The target was LfhA, a flagellar export and assembly protein from Pseudomonadota, and the sequence used may cover just one domain. The site was a largely helical surface with exposed hydrophobic side chains and several arginines.

Target sequence: MSLKDIVTIASTLLESSAVTKDPILLTADVRYALRRAIIHAINGDRQKLAAYTLDNALENILLGALNQSQQAGKVALDSFAVDPNILTQLQNTMPVIQEQMKAKGMPPLLLVTPQLRPLIARYGRLFASNLHVLSYNEVPDDADLTIVGTLA

Starting binder: QSFDYFFAFNDKYFLDLVRKVYEAIKRLERRLRRRRRRRRSRRGALAEILAEAVAALKSFFEKNRSL

Backbone model:
Amino acid sequence: MSLKDIVTIASTLLESSAVTKDPILLTADVRYALRRAIIHAINGDRQKLAAYTLDNALENILLGALNQSQQAGKVALDSFAVDPNILTQLQNTMPVIQEQMKAKGMPPLLLVTPQLRPLIARYGRLFASNLHVLSYNEVPDDADLTIVGTLA
Amino acid sequence: QSFDYFFAFNDKYFLDLVRKVYEAIKRLERRLRRRRRRRRSRRGALAEILAEAVAALKSFFEKNRSL
């Protein structure tokens, strides 16, 4: 961890802590501020960044579940209720994507919408510990991104 | 080097780090609010908070190097 990165983390938290106390939202702000360092740590000197995305139908179901949970009150952004069949789907597919990307010499990477990253990253830690879960806004605008598949 | 980045971007440790630094910032803000009647400048107070947050982060990364 460089001194520049440490100062960036501290400065971001100082600013964001005036707006929210939620560690998940504070983390999202820090990750955004460090997005170039995060991408470099994952992708190294590679020119192209390869990633999977969520299937649109799956993404919509998850966003619906998040929205419903937020209407019900204070719900942790990484722990809202999800259909058990969707949990099984994630458990079965996340390791497959991880191993398929590794076999092709690509750092395992799944891109999700920012609202879903806390939940999907939590399941990634459980099911596919070498799979990097990033939100779309954590990919720098000048990155050469290629979508190589969908999680479904 | 790459090990340090692993700790920074491992979500479990990163979330825990963020929570700890947030709590440190809020403790310092409460401390400086109680001292505000001693006419400390606002710019100086923010610099003090930032310096303490940086020190806490450095200490956290040093303690967690052996993981």

Every structure and binding effect described here was computed rather than measured. Each step swapped binder residues in the reference, the best design up to that point.

## Step 1: Positions 15 and 25

Leu15→Lys + Ile25→Leu altered the binder's first helix, where Leu15 touched target Pro23 and Ile24, and Ile25 touched target Leu13 and Leu14. Predicted binding was weaker than for the reference. No reliable pose emerged. Either the charge or the altered branching could have disturbed these hydrophobic contacts.

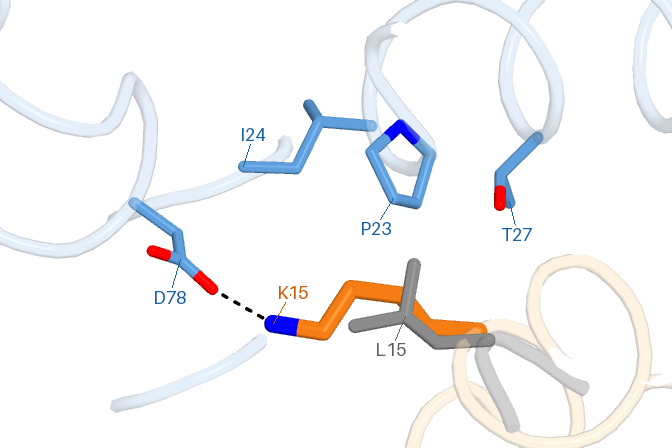
Leu15→Lys near target Pro23, Ile24, Thr27 and Asp78, with the old side chain gray, the new one orange and target residues blue. Only one of the repeated predictions is pictured each time, with dashes for its possible hydrogen bonds; a bond that most other predictions lack is treated as absent in the text.

## Step 2: Positions 11 and 46

Asp11→Arg + Leu46→Val replaced an aspartate salt-bridged to target Arg31, Arg117 and Arg125, and a second-helix leucine that grazed target Leu14. The pair was a predicted regression. Its placement was uncertain. Repulsion between arginines was a plausible cause, though the swaps were not separated.

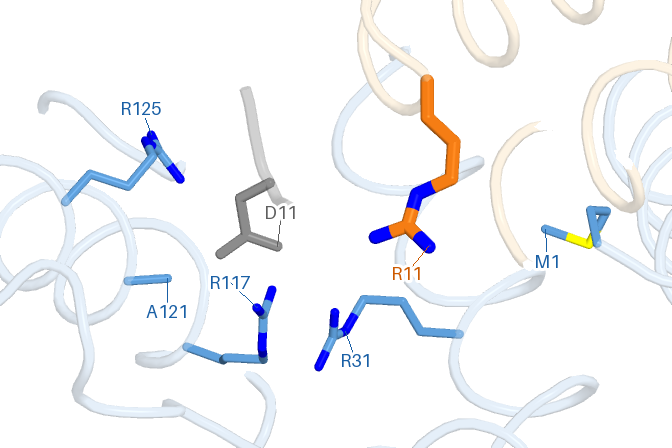
Asp11→Arg, laid onto the reference pose, near target Arg31, Arg117 and Arg125.

## Step 3: Position 65

Arg65→Glu reversed a charge near the binder's C-terminus that had no lasting contact with the target. Modelled in complex, the variant seemed a weaker binder. It could not be placed reliably, and the contacts offered no explanation.

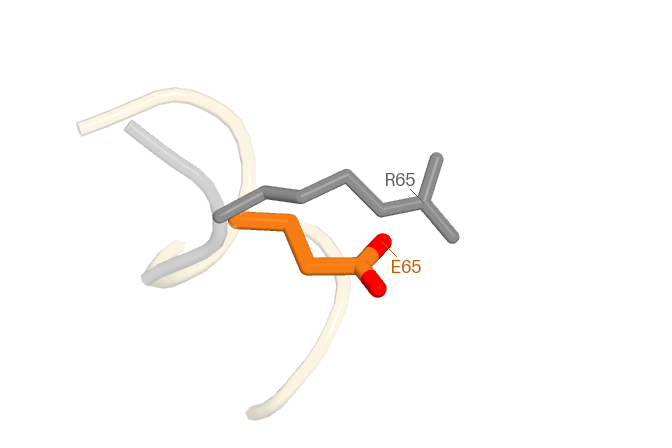
Arg65→Glu, with no target residue close enough to draw.

## Step 4: Position 57

Leu57→Tyr changed a second-helix residue resting on target Ile6, Ile9 and Ala10. With tyrosine in place, predicted binding weakened. The pose was uncertain, perhaps because the rigid ring needed more room than the target helix allowed.

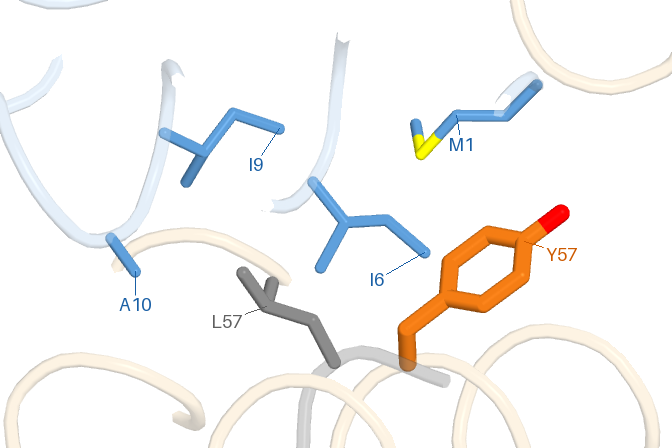
Leu57→Tyr beside target Met1, Ile6, Ile9 and Ala10.

## Step 5: Position 14

Phe14→Val removed a first-helix ring lying against target Thr27 and Val30. The computed result was a regression. No dependable pose was found. Valine was probably too short to cover that surface.

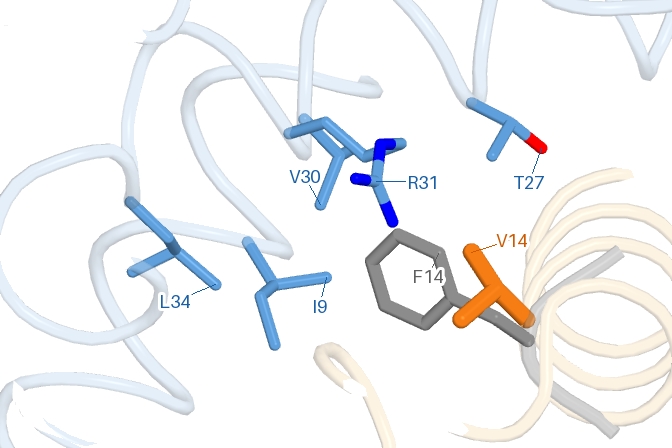
Phe14→Val near target Thr27, Val30, Arg31 and Leu34.

## Step 6: Positions 18 and 46

Val18→Ile + Leu46→Arg changed a valine touching target Leu13, Leu26 and Thr27, and the leucine at the fringe of target Leu14. This variant seemed a stronger binder in the model and became the reference. Ile18 met target Leu13, Leu26 and Val30, while Arg46 lay more fully against target Leu14. Arginine's long hydrocarbon stem may have helped, but this step could not apportion credit.

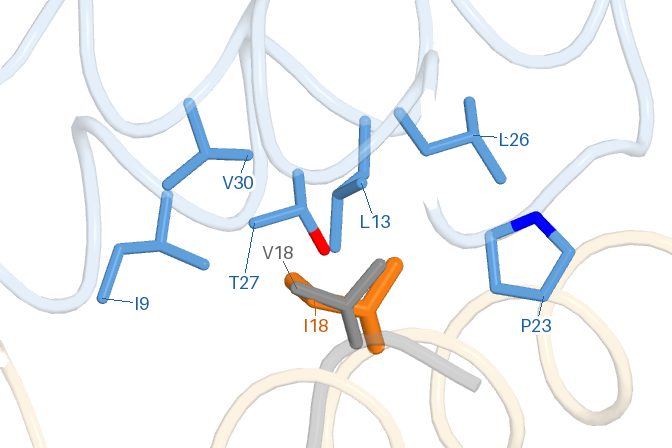
Val18→Ile among target Leu13, Leu26, Thr27 and Val30.

## Step 7: Positions 50 and 54

Leu50→Ile + Val54→Leu altered the second helix, where Leu50 covered target Ala10 and Ser11, and Val54 met target Ile6 and Val7. Predicted binding was far weaker than for the reference. The complex was poorly defined. Both swaps kept hydrophobic character, so shape probably mattered where these helices met.

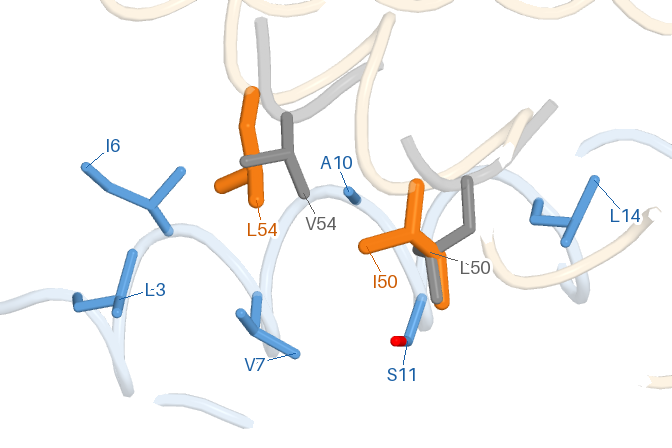
Leu50→Ile + Val54→Leu facing target Ile6, Val7, Ala10 and Ser11.

## Step 8: Positions 53 and 58

Ala53→Ser + Lys58→Glu changed residues touching target Ala10 and Ile6, respectively. Together they made a predicted regression. Ser53 only brushed target Ala10, Glu58 still met target Ile6, and binder Ile18 picked up target Thr27. A hydroxyl in a nonpolar contact or the reversed charge could have been responsible.

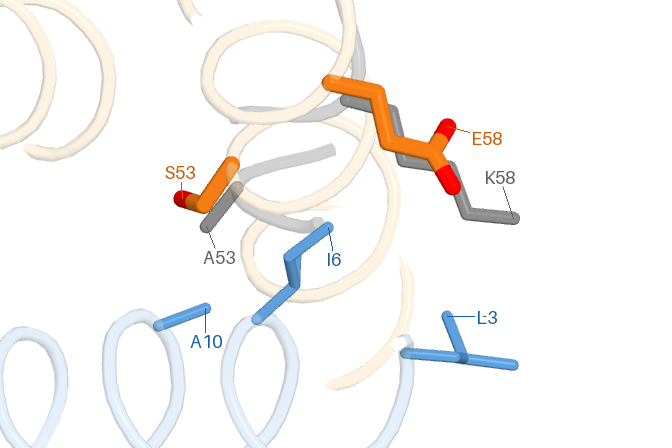
Ala53→Ser + Lys58→Glu near target Leu3, Ile6 and Ala10.

## Step 9: Positions 49 and 61

Ile49→Gln + Phe61→Val replaced an isoleucine against target Leu14 and a ring against target Met1 and Ile6. The modelled variant seemed a much weaker binder. It had no trustworthy pose. With one side chain made polar and the other shortened, hydrophobic packing may have suffered at both places.

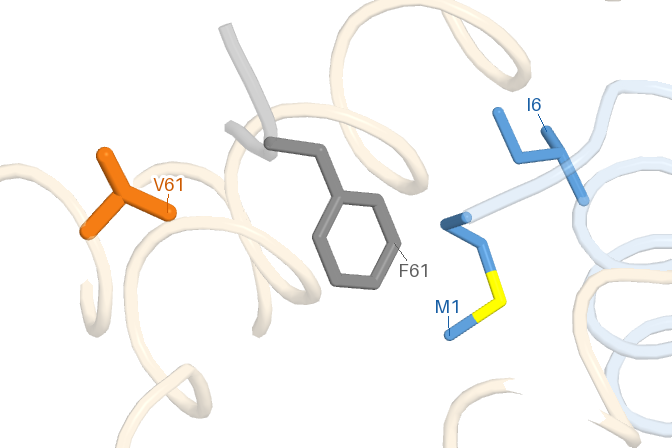
Phe61→Val, laid onto the reference pose, near target Met1 and Ile6.

## Step 10: Position 22

Tyr22→Asn removed a first-helix ring that lay across target Ser17, Lys21 and Leu26. With asparagine there, predicted binding was far weaker. The binder's placement became unclear. A short polar amide probably could not replace the ring's broad surface.

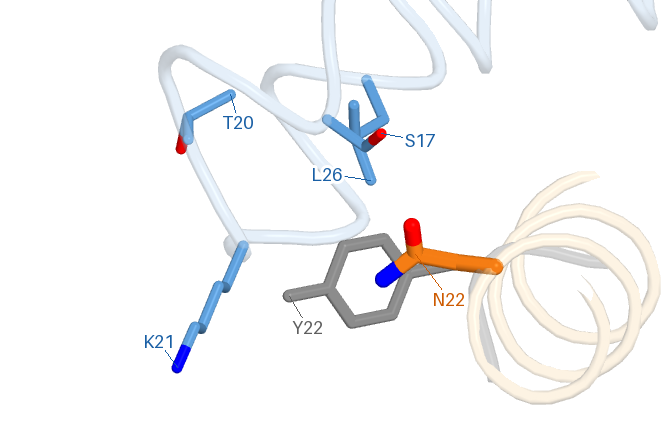
Tyr22→Asn near target Ser17, Thr20, Lys21 and Leu26.

## Step 11: Position 57

Leu57→Phe again changed the leucine against target Ile6, Ile9 and Ala10. The prediction was a regression from the reference. No reliable pose resulted. Since phenylalanine lacks tyrosine's hydroxyl, ring bulk was the likelier problem in both variants.

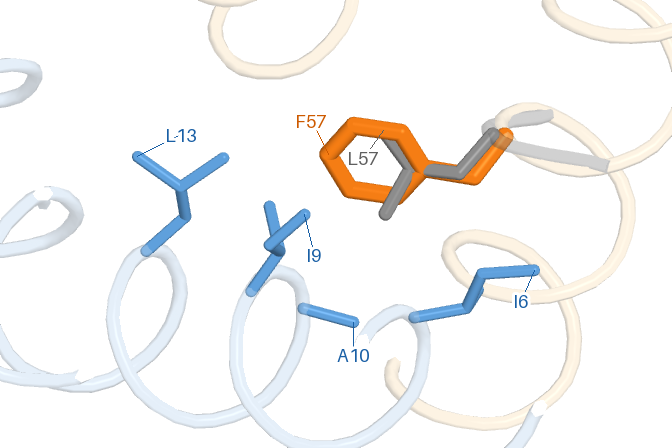
Leu57→Phe beside target Ile6, Ile9, Ala10 and Leu13.

## Step 12: Position 22

Tyr22→Val put a small hydrophobic residue where the ring had spanned target Ser17, Lys21 and Leu26. In the model it seemed a weaker binder. Val22 kept only target Ser17. Binder Ile25 also lost target Leu13, and binder Lys26 lost its packing and backbone hydrogen bond with target Ser17. Tyrosine's reach apparently helped seat its neighbours too.

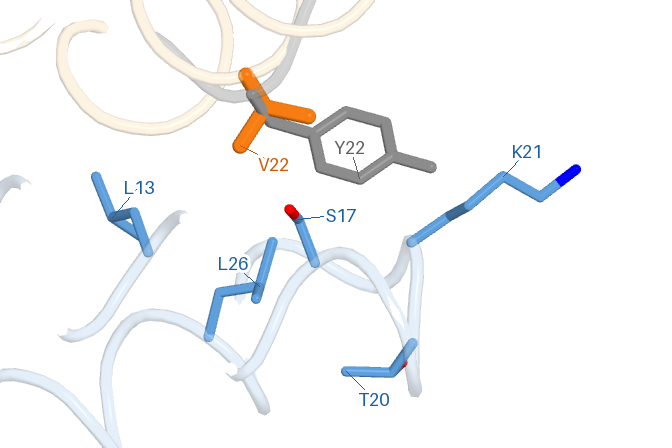
Tyr22→Val near target Leu13, Ser17, Lys21 and Leu26.

## Step 13: Positions 14 and 50

Phe14→Val + Leu50→Val shortened the residues covering target Thr27 and Val30, and target Ala10 and Ser11, respectively. Predicted binding fell far below the reference. The pose was unresolved. Val14 alone had been unfavorable in an earlier background, and trimming both helices may have compounded the loss of packing.

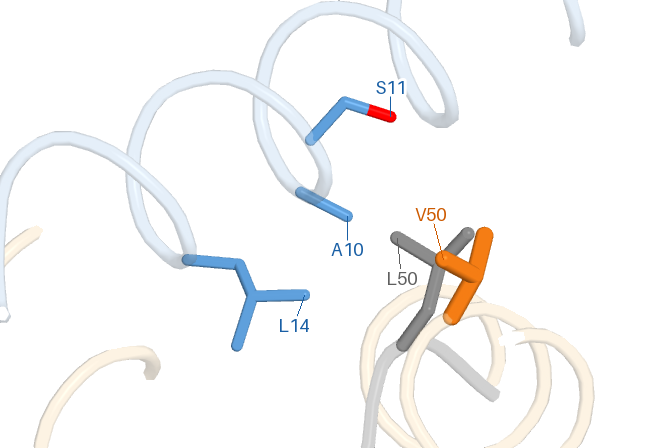
Leu50→Val near target Ala10, Ser11 and Leu14.

## Step 14: Position 57

Leu57→Thr placed a smaller, partly polar residue at the contact with target Ile6, Ile9 and Ala10. This was a predicted improvement and became the reference. Thr57 kept target Ile6 and Ile9, while binder Val54 gained target Ala10. The smaller side chain may have let the helices settle together, consistent with both rings faring poorly here.

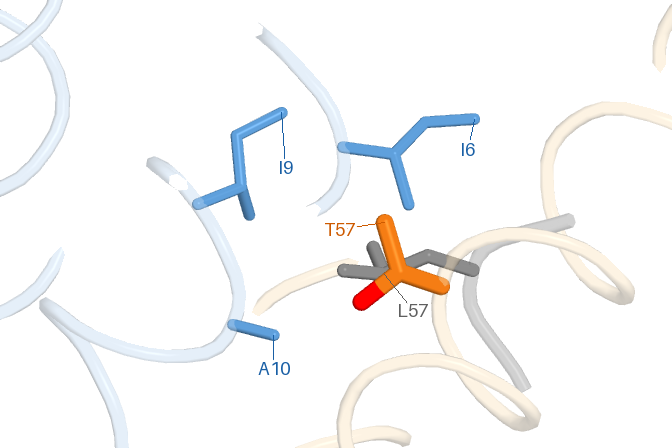
Leu57→Thr beside target Ile6, Ile9 and Ala10.

## Step 15: Positions 10 and 46

Asn10→Tyr + Arg46→Lys changed a loop residue with no consistent target contact, and an arginine that now both touched target Leu14 and formed a salt bridge with target Glu15. The modelled variant seemed a weaker binder. Tyr10 found no regular partner, Lys46 kept the packing but not the bridge, and binder Phe9 lost target Ile42. Either swap might have caused the decline.

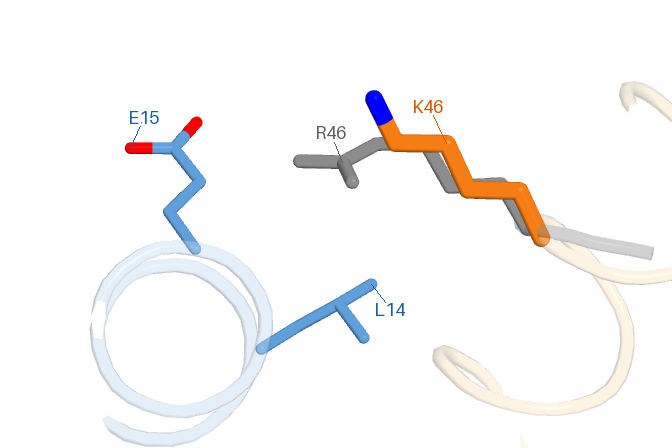
Arg46→Lys near target Leu14 and Glu15.

## Step 16: Position 18

Ile18→Val restored the original residue where isoleucine was touching target Leu13, Pro23, Leu26 and Thr27. With valine back, predicted binding was stronger, and this became the reference. Val18 kept these contacts except Thr27, while binder Phe9 lost target Ile42 and binder Arg46 lost its salt bridge. Those losses did not explain the gain. The result suggested that Arg46 had driven step 6, although the background had since changed.

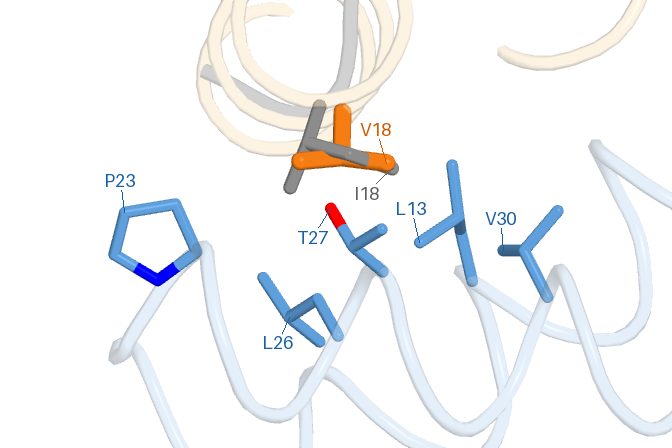
Ile18→Val among target Leu13, Pro23, Leu26 and Thr27.

## Step 17: Position 58

Lys58→Ala trimmed a second-helix side chain touching target Ile6. The prediction showed essentially no change, so the reference kept lysine. Ala58 still reached target Ile6, suggesting that the contact needed neither length nor positive charge.

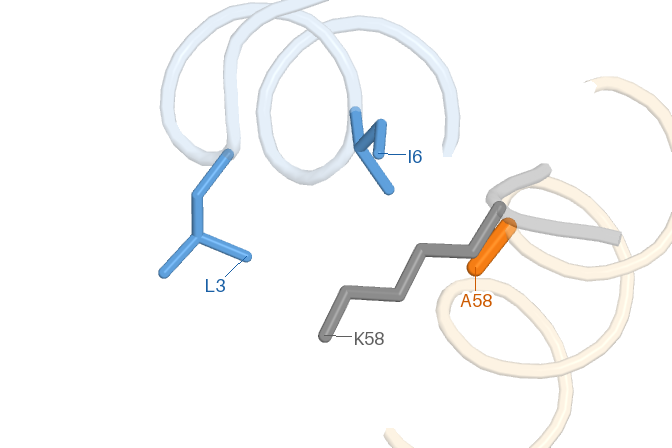
Lys58→Ala near target Leu3 and Ile6.

## Step 18: Position 14

Phe14→Trp enlarged a ring that by now touched target Thr27, Val30, Arg31 and Leu34. The modelled variant seemed a stronger binder and became the reference. Trp14 had the same partners and probably covered them more fully, which also fitted valine's poor showing here.

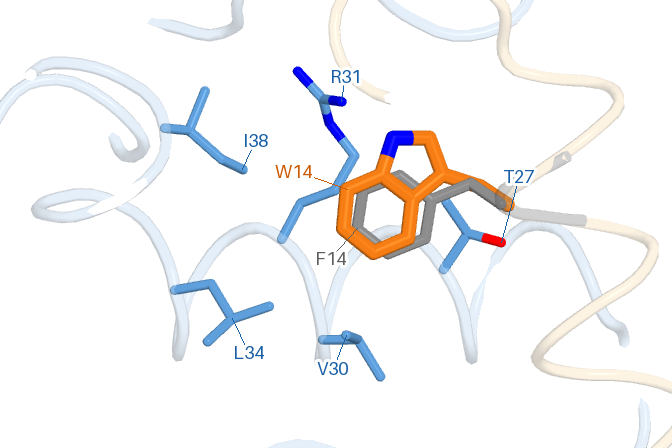
Phe14→Trp against target Thr27, Val30, Arg31 and Leu34.

## What the target wanted

The best design came from step 18 and differed from the start by Phe14→Trp + Leu46→Arg + Leu57→Thr. Its predicted binding was far better than the start's, with a confidently modelled interface.

Final binder: QSFDYFFAFNDKYWLDLVRKVYEAIKRLERRLRRRRRRRRSRRGARAEILAEAVAATKSFFEKNRSL

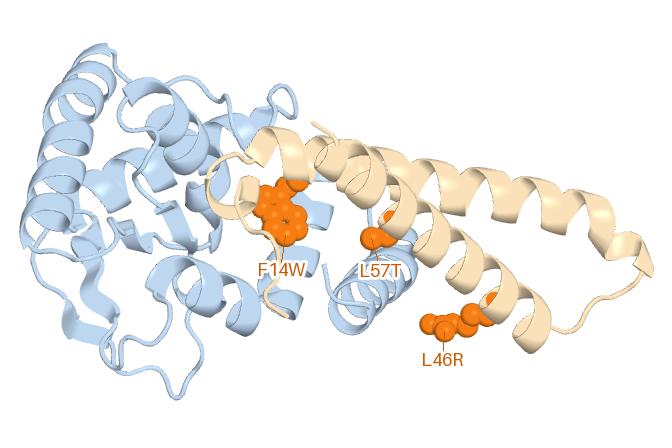
The whole final complex, with the target pale blue, the binder pale orange and side chains that differ from the start as orange spheres.

On the binder's first helix, the predictions favored large aromatics: Trp14 over the patch around target Val30, and Tyr22 across target Ser17, Lys21 and Leu26. Between them, compact Val18 suited target Leu13 and Leu26. Evidence from paired swaps also supported keeping hydrophobic Leu15 and Ile25, and acidic Asp11, which ended up salt-bridged to target Arg117.

On the second helix, the predictions favored small Thr57 against target Ile6 and Ile9, and probably Arg46 over target Leu14. Binder Ile49, Leu50, Ala53, Val54 and Phe61 formed a nonpolar face best left intact, though they were tested only in pairs. Position 58 tolerated alanine.

The changes to avoid were small residues at binder positions 14 and 22, rings at 57, glutamate at 65 for reasons unknown, and probably a positive charge at 11, facing the target's arginines.